The target is an N-terminal domain-containing protein from Bacteroidota.

Target sequence: MKKYDPERHRQRLSDLMAQSNKVAQLVKEGTFNTINEALIECIYKADGHNEFYSFNEWKKRGARVKKGSEAFCLWGQPIPRTVKRENGEEDEKDFFPMAYVFSNLQVVTEDTK

Starting minibinder: MLSEEEFDFLVMEYLSAASFVIRLAEREDVEDEELKEFILEVYRDALREISDKEQAKYFQKYFIRFLKKNFSGNFKELQERIEALFDRIFGSSQ

Backbone model:
């Protein structure tokens, strides 16, 4: 397995944060329910990219991600943050590591044989 | 010592890196021991950026929480290796 590229990875996280900030108001006002939905609908859907699923979800749907495809980044499941306020106030922010999805243009549908 | 914002970004960065490595291993059918070695490398890289022992303890807690949710192999063995590595790096620095 190839090691990940730390510089590219850091840039992708920074880019995801910037893109999330661009769509945040649409989520706040209720146009979209989540940042992930807004990222897909407003930014990632373009040039024939219309459906986005994880590697395993594509596999369940009978498709295989093409070798060498670079994923689109979304926010993943929350990881609880330890409360650190001395005055009893809590910061309700969880950590959200990135999650990885692939578009319909990055997969091939497997034949049923 | 990292500011709160710098530390939170570092946590997000390295939890995301661990997530990437796990997902890549699933795609490439990487052997369980090799995956654990890559995860430990991610952890070690993060600890090289953290000079403050207390911040490193919090990072270890978050990294273990992430793995408990996301690592499907022998989690207990991996957790023990992470804790041993922490002790080797910070264990006698008083």
């Amino acid at each position: 397995m190839k090691k990940y590229d730390p510089e590219r990875h850091r840039q992708r996280l920074s880019d995801l944060m910037a893109q999330s900030n661009k769509v945040a108001q649409l989520v706040k006002e209720g146009t979209f329910n989540t940042i992930n939905e807004a990222l897909i609908e407003c930014i990632y859907k373009a040039d024939g990219h219309n459906e986005f699923y994880s590697f395993n979800e594509w596999k369940k749907r009978g498709a295989r991600v093409k070798k060498g495809s670079e994923a689109f980044c979304l926010w993943g499941q929350p990881i609880p943050r330890t409360v650190k306020r001395e005055n009893g106030e809590e910061d309700e922010k969880d950590f959200f590591p990135m999650a990885y999805v692939f578009s319909n243009l990055q997969v091939v549908t497997e034949d049923t044989k | 010592m990292l500011s709160e914002e710098e530390f939170d970004f570092l946590v997000m960065e390295y939890l995301s890196a661990a997530s990437f490595v796990i997902r890549l291993a699933e795609r490439e059918d990487v052997e369980d021991e090799e995956l654990k070695e890559f995860i430990l490398e991610v952890y070690r890289d993060a600890l090289r950026e953290i000079s403050d022992k207390e911040q490193a303890k919090y990072f270890q807690k978050y990294f273990i929480r992430f793995l408990k949710k996301n690592f499907s192999g022998n989690f207990k063995e991996l957790q023990e290796r992470i804790e041993a590595l922490f002790d080797r790096i910070f264990g006698s620095s008083q």

All structures and outcomes here are computed predictions of the interface, and none has been measured experimentally.

Trial 1 makes the substitution F20->A in helix 1 of the starting binder, the initial baseline. The F20 ring lies against target Y4 and Y100. Computed binding goes down sharply. Alanine still reaches Y100 but loses Y4, and binder M12 loses target F96. A methyl group is probably too small to span the two tyrosines.

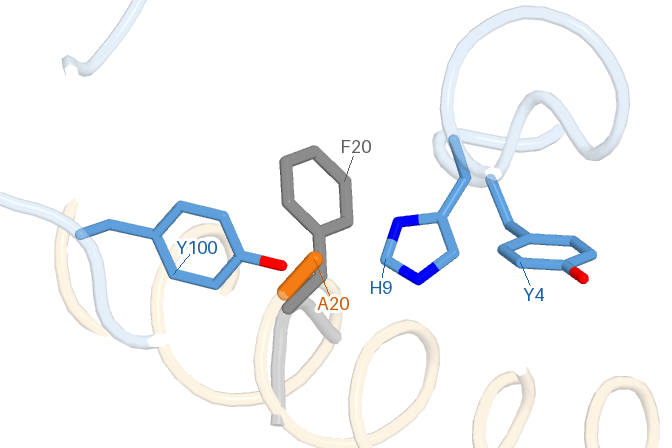
F20->A near target Y4, H9 and Y100, with the old side chain gray, the new one orange and target residues blue. Dashes in these pictures mark polar contacts in a single prediction; the text follows the consensus of the predictions, so the two can differ.

Trial 2 combines A17->M/R23->V in helix 1. Binder A17 sits against target Y4 and H9, its backbone hydrogen-bonded to H9, while binder R23 only grazes target Y100. The pair scores far below the baseline. Methionine adds target P6 but loses the hydrogen bond, and valine meets target Y100 and F102. Crowding at 17 or valine's poor fit to a helix could be responsible.

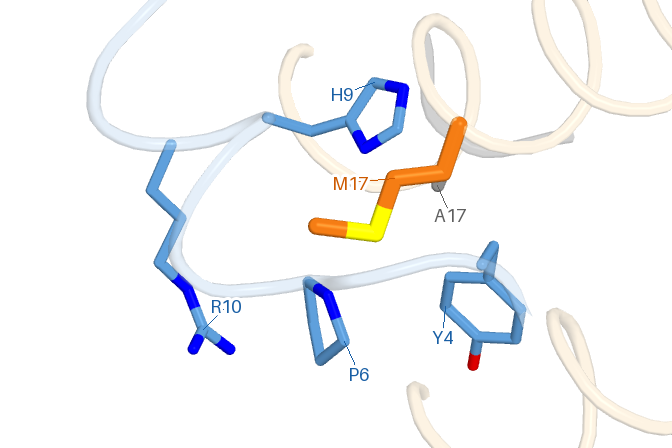
A17->M with target Y4, P6, H9 and R10.

Trial 3 tests Y14->H/F38->Y. Binder Y14, in helix 1, brushes target Y4 and R10, and binder F38, in helix 2, rests on target K3. This design outperforms the baseline in silico, and both substitutions are carried forward. Histidine has no lasting target contact, and tyrosine stays on K3. The contacts do not explain the gain, and neither substitution can be credited alone.

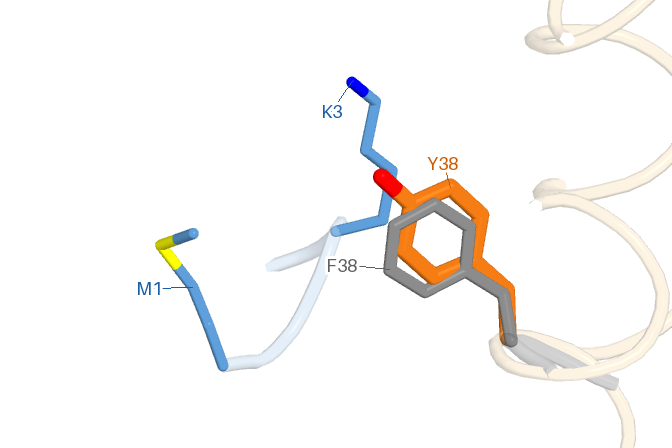
F38->Y beside target M1 and K3.

Trial 4 applies F20->A to the updated baseline, where the ring still bridges target Y4 and Y100. The substitution is predicted to be damaging. Alanine again keeps only Y100. A hydrogen bond appears between binder D45 and target Y4, but apparently cannot make up for the missing nonpolar contact.

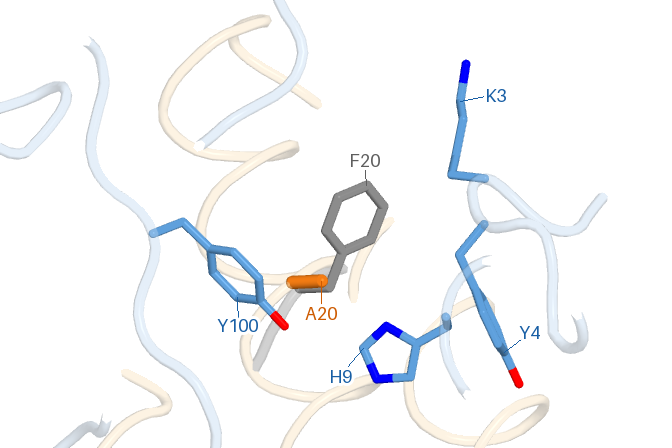
F20->A among target K3, Y4, H9 and Y100.

Trial 5 introduces D8->W/V42->I. Binder D8, in helix 1, forms a salt bridge with target R81 and touches F95, while binder V42, in helix 2, contacts target Y4. The variant underperforms badly in silico. Its placement on the target is too uncertain to assign contacts. The lost charge or the added bulk at either site may be the cause.

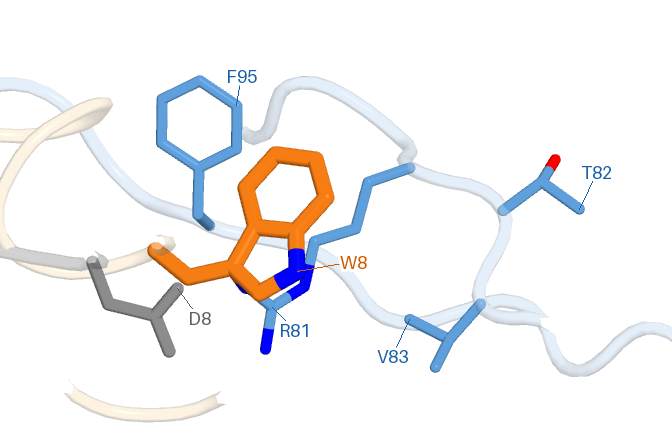
D8->W with target R81, T82, V83 and F95.

Trial 6 makes E26->Q in helix 1, where the glutamate hydrogen-bonds to target N56. The substitution is predicted to be tolerated, with no gain, so the baseline stays. Glutamine only skims target F55 and N56, which suggests that the hydrogen bond contributes little.

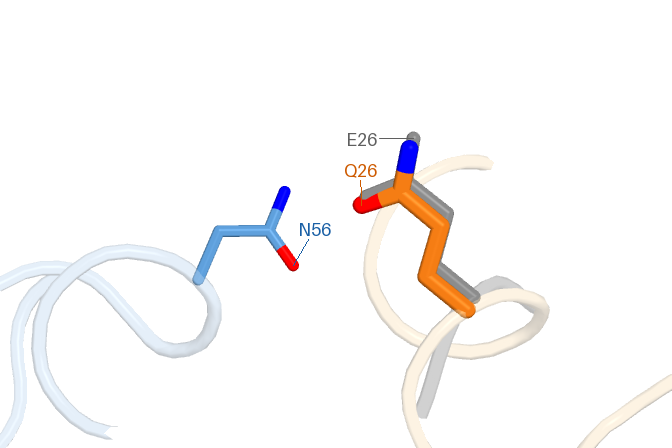
E26->Q next to target N56.

Trial 7 tests K61->L in helix 3, at a lysine that only just reaches target T82. Computed binding goes up, and L61 joins the baseline. Leucine makes no persistent target contact, and binder R65 loses its contact with target I79, so the interface offers no clear explanation. Leucine may instead help stabilize the binder's own helix.

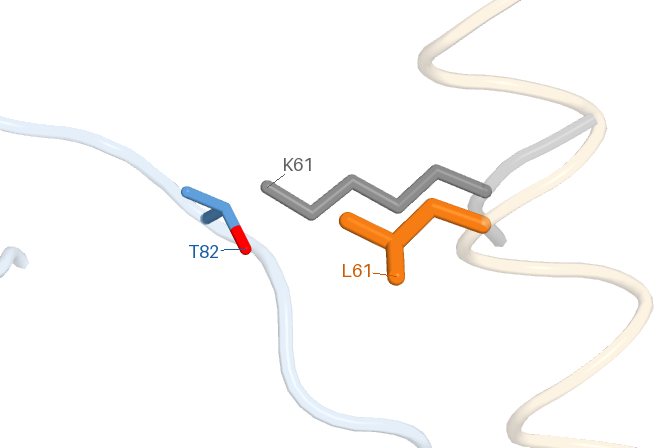
K61->L near target T82.

Trial 8 places M12->W in helix 1, where the methionine nestles among target W75, F95, F96 and P97. The variant scores level with the baseline and is not kept. Tryptophan contacts target L13, M17 and W75 and hydrogen-bonds to the F96 backbone, while binder F9 loses target R10 and L13. The larger ring seems to trade one set of contacts for another of similar worth.

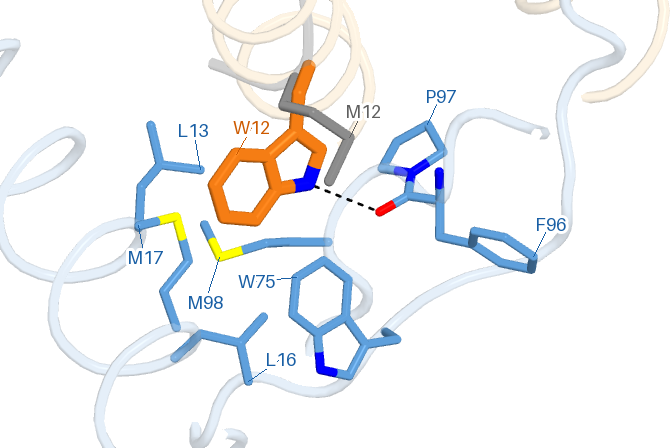
M12->W among target L13, L16, M17, W75, F96, P97 and M98.

Trial 9 makes R23->T, replacing an arginine in marginal contact with target Y100. It scores below the baseline. Threonine settles against target Y100 and F102, binder E26 gains target F55, and binder R27 gains target V65 and G68, so lost contacts do not account for the drop. Like valine, threonine is uncharged and branched close to the backbone, and either feature might be costly at this helical position.

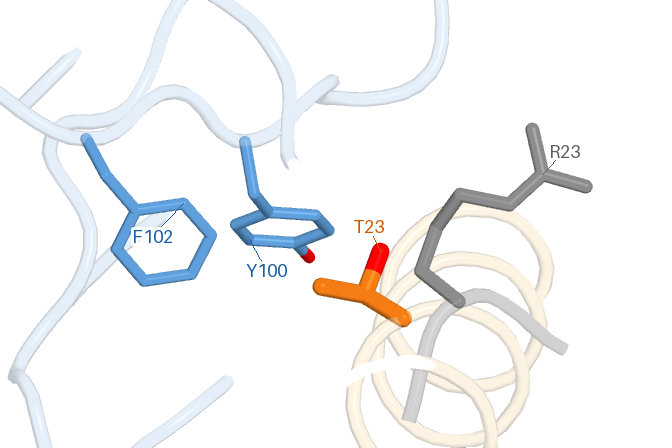
R23->T beside target Y100 and F102.

Trial 10 pairs L24->E/E26->Q in helix 1. Binder L24 leans on target K3, and binder E26 bonds to target N56. Together they are predicted to be damaging. The new glutamate contacts target M1 instead of K3, and glutamine hardly reaches target F55 and N56. Since E26->Q alone is tolerated on an earlier baseline, losing the nonpolar leucine is the likelier cause.

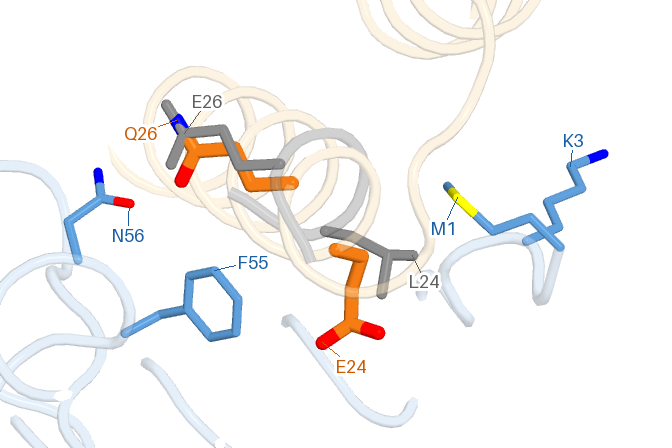
L24->E/E26->Q with target M1, K3, F55 and N56.

Trial 11 joins R23->T/E26->Q, at residues that respectively graze target Y100 and hydrogen-bond to target N56. Computed binding goes down. Threonine again meets target Y100 and F102, glutamine lies against target F55, and binder F9 loses target M17. The result resembles that of R23->T alone, which points to position 23.

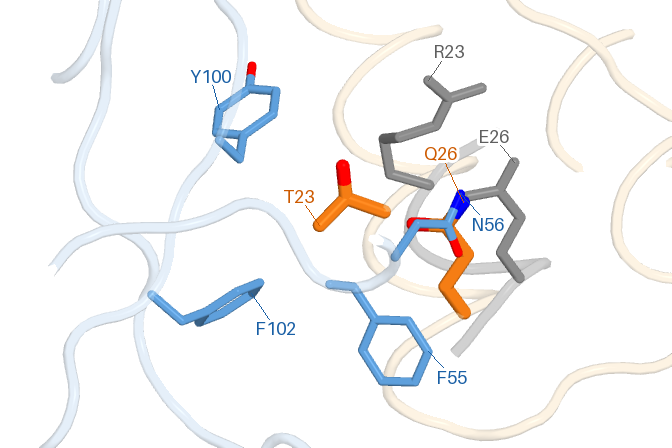
R23->T/E26->Q with target F55, N56, Y100 and F102.

Trial 12 tests I82->V in helix 4, at a residue with no regular target contact. Computed binding is essentially unchanged, and the baseline keeps isoleucine. Valine also stays clear of the target, and one carbon fewer probably matters little here.

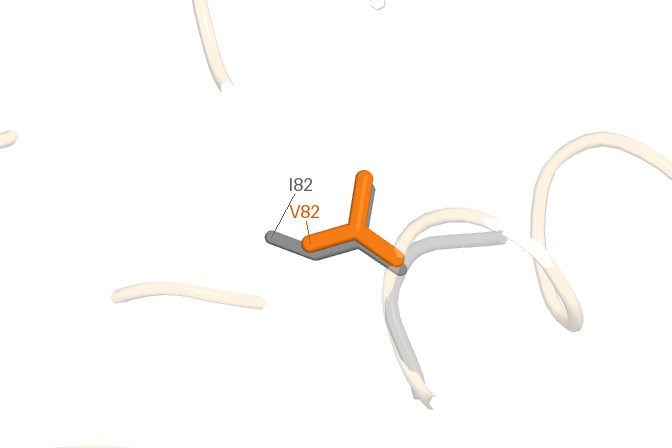
I82->V, with no target residue close enough to be drawn.

Trial 13 combines M12->Q/E13->L in helix 1. Binder M12 touches target W75, F95, F96 and P97. Binder E13 lies along target R10 in a salt bridge, and its backbone bonds to target H9. The pair is predicted to be tolerated but is not adopted. Glutamine retains F95 and F96 and bonds to the F96 backbone. Leucine preserves the backbone bond and contacts target H9, R10 and L13. These new interactions may offset the lost salt bridge.

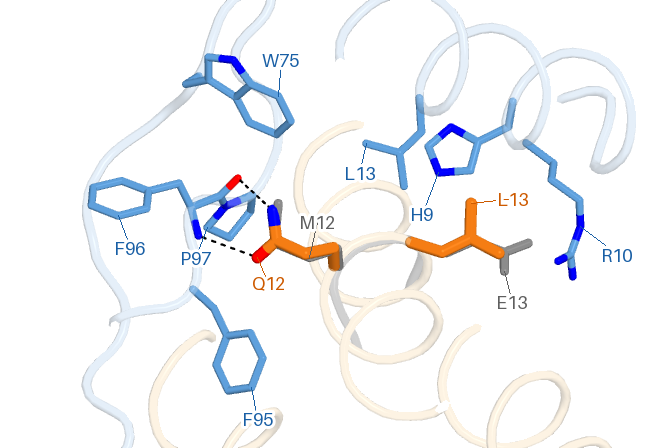
M12->Q/E13->L among target H9, R10, L13, W75, F95, F96 and P97.

Trial 14 makes D8->N at the aspartate that pairs with target R81 and touches F95. It scores about the same as the baseline, which is retained. Asparagine hydrogen-bonds to R81 and still touches F95, so a small polar group appears sufficient even without a charge.

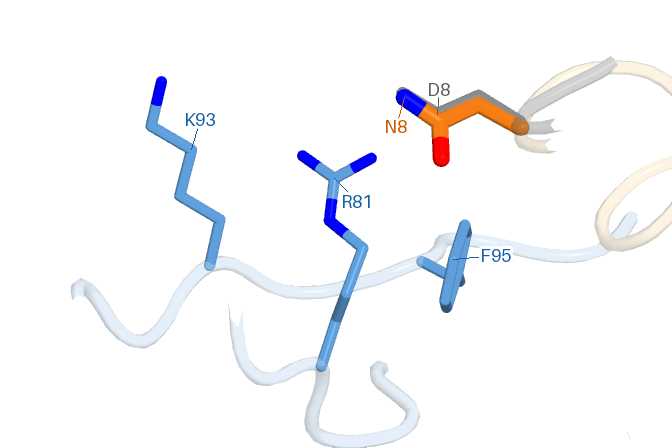
D8->N near target R81, K93 and F95.

Trial 15 introduces L24->W/R65->E. Binder L24 contacts target K3, while binder R65, in helix 3, lies on target P80 and hydrogen-bonds to its backbone and to target T82. The design underperforms the baseline in silico. Tryptophan shifts to target M1, and glutamate touches target I79 without making either hydrogen bond. Glutamate cannot donate hydrogen bonds as arginine does, though the change at 24 could also contribute.

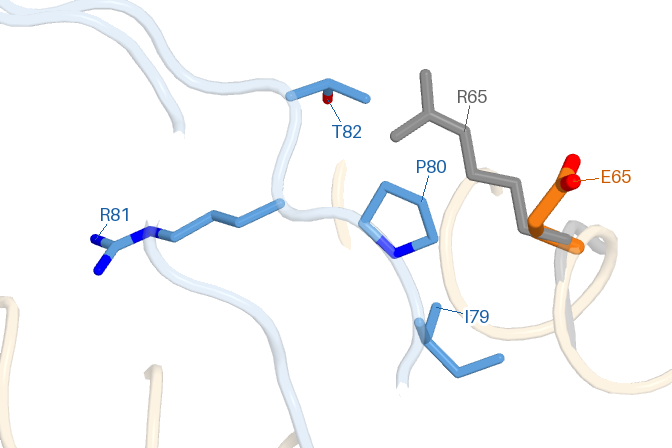
R65->E beside target I79, P80, R81 and T82.

Trial 16 tests F20->M, replacing the ring that contacts target Y4 and Y100. Computed binding holds steady, and F20 stays in the baseline. Methionine reaches both tyrosines as well as target H9. The position therefore seems to need nonpolar bulk and reach more than aromaticity.

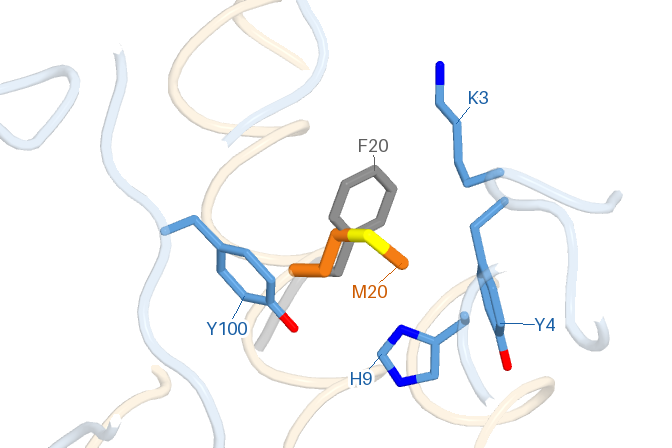
F20->M among target K3, Y4, H9 and Y100.

Trial 17 pairs F9->Y/F20->G in helix 1. Binder F9 covers target R10, L13 and M17, and binder F20 spans target Y4 and Y100. The combination is predicted to be severely damaging. Tyrosine loses R10, glycine scarcely meets target H9 and Y100, and binder E13 and A17 lose their backbone bonds to H9. The alanine results implicate glycine, which has no side chain and tends to loosen helices, but F9->Y is not tested separately.

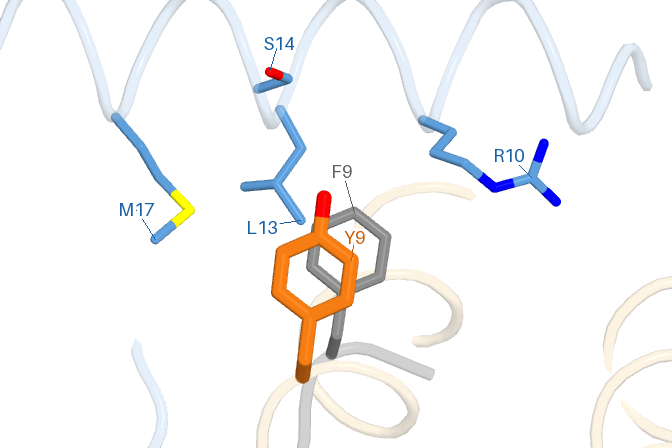
F9->Y with target R10, L13, S14 and M17.

The best design overall carries Y14->H/F38->Y/K61->L. It scores above the starting binder, and its interface is confidently predicted.

Final sequence: MLSEEEFDFLVMEHLSAASFVIRLAEREDVEDEELKEYILEVYRDALREISDKEQAKYFQLYFIRFLKKNFSGNFKELQERIEALFDRIFGSSQ

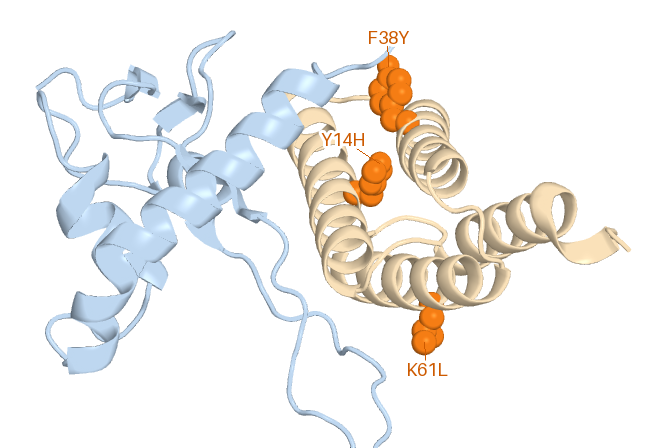
The final complex, with the target pale blue, the binder pale orange and side chains that differ from the start as orange spheres.

The predictions favor a binder whose helix 1 carries most of the interface, with helix 2 meeting the lysines at the target's N-terminus and helix 3 lying along target P78 to T82. The clearest preference is for a large nonpolar side chain at binder position 20, phenylalanine or methionine, that reaches both target Y4 and Y100. Position 8 suits aspartate or asparagine facing target R81. Position 12 is more permissive, accepting methionine or tryptophan against the target's aromatic patch, or glutamine when paired with leucine at 13. The predicted gains come at the margins of the interface, from binder H14 with Y38 and from L61, without new contacts by those residues.

The predictions disfavor tiny side chains at binder position 20 and short branched ones in place of R23, even when they add contacts. Evidence from paired substitutions, which is less certain, also favors keeping binder A17 small beside target H9, binder L24 against target K3 and binder R65 bonded to target P80 and T82, and avoiding the combination of tryptophan at 8 with isoleucine at 42.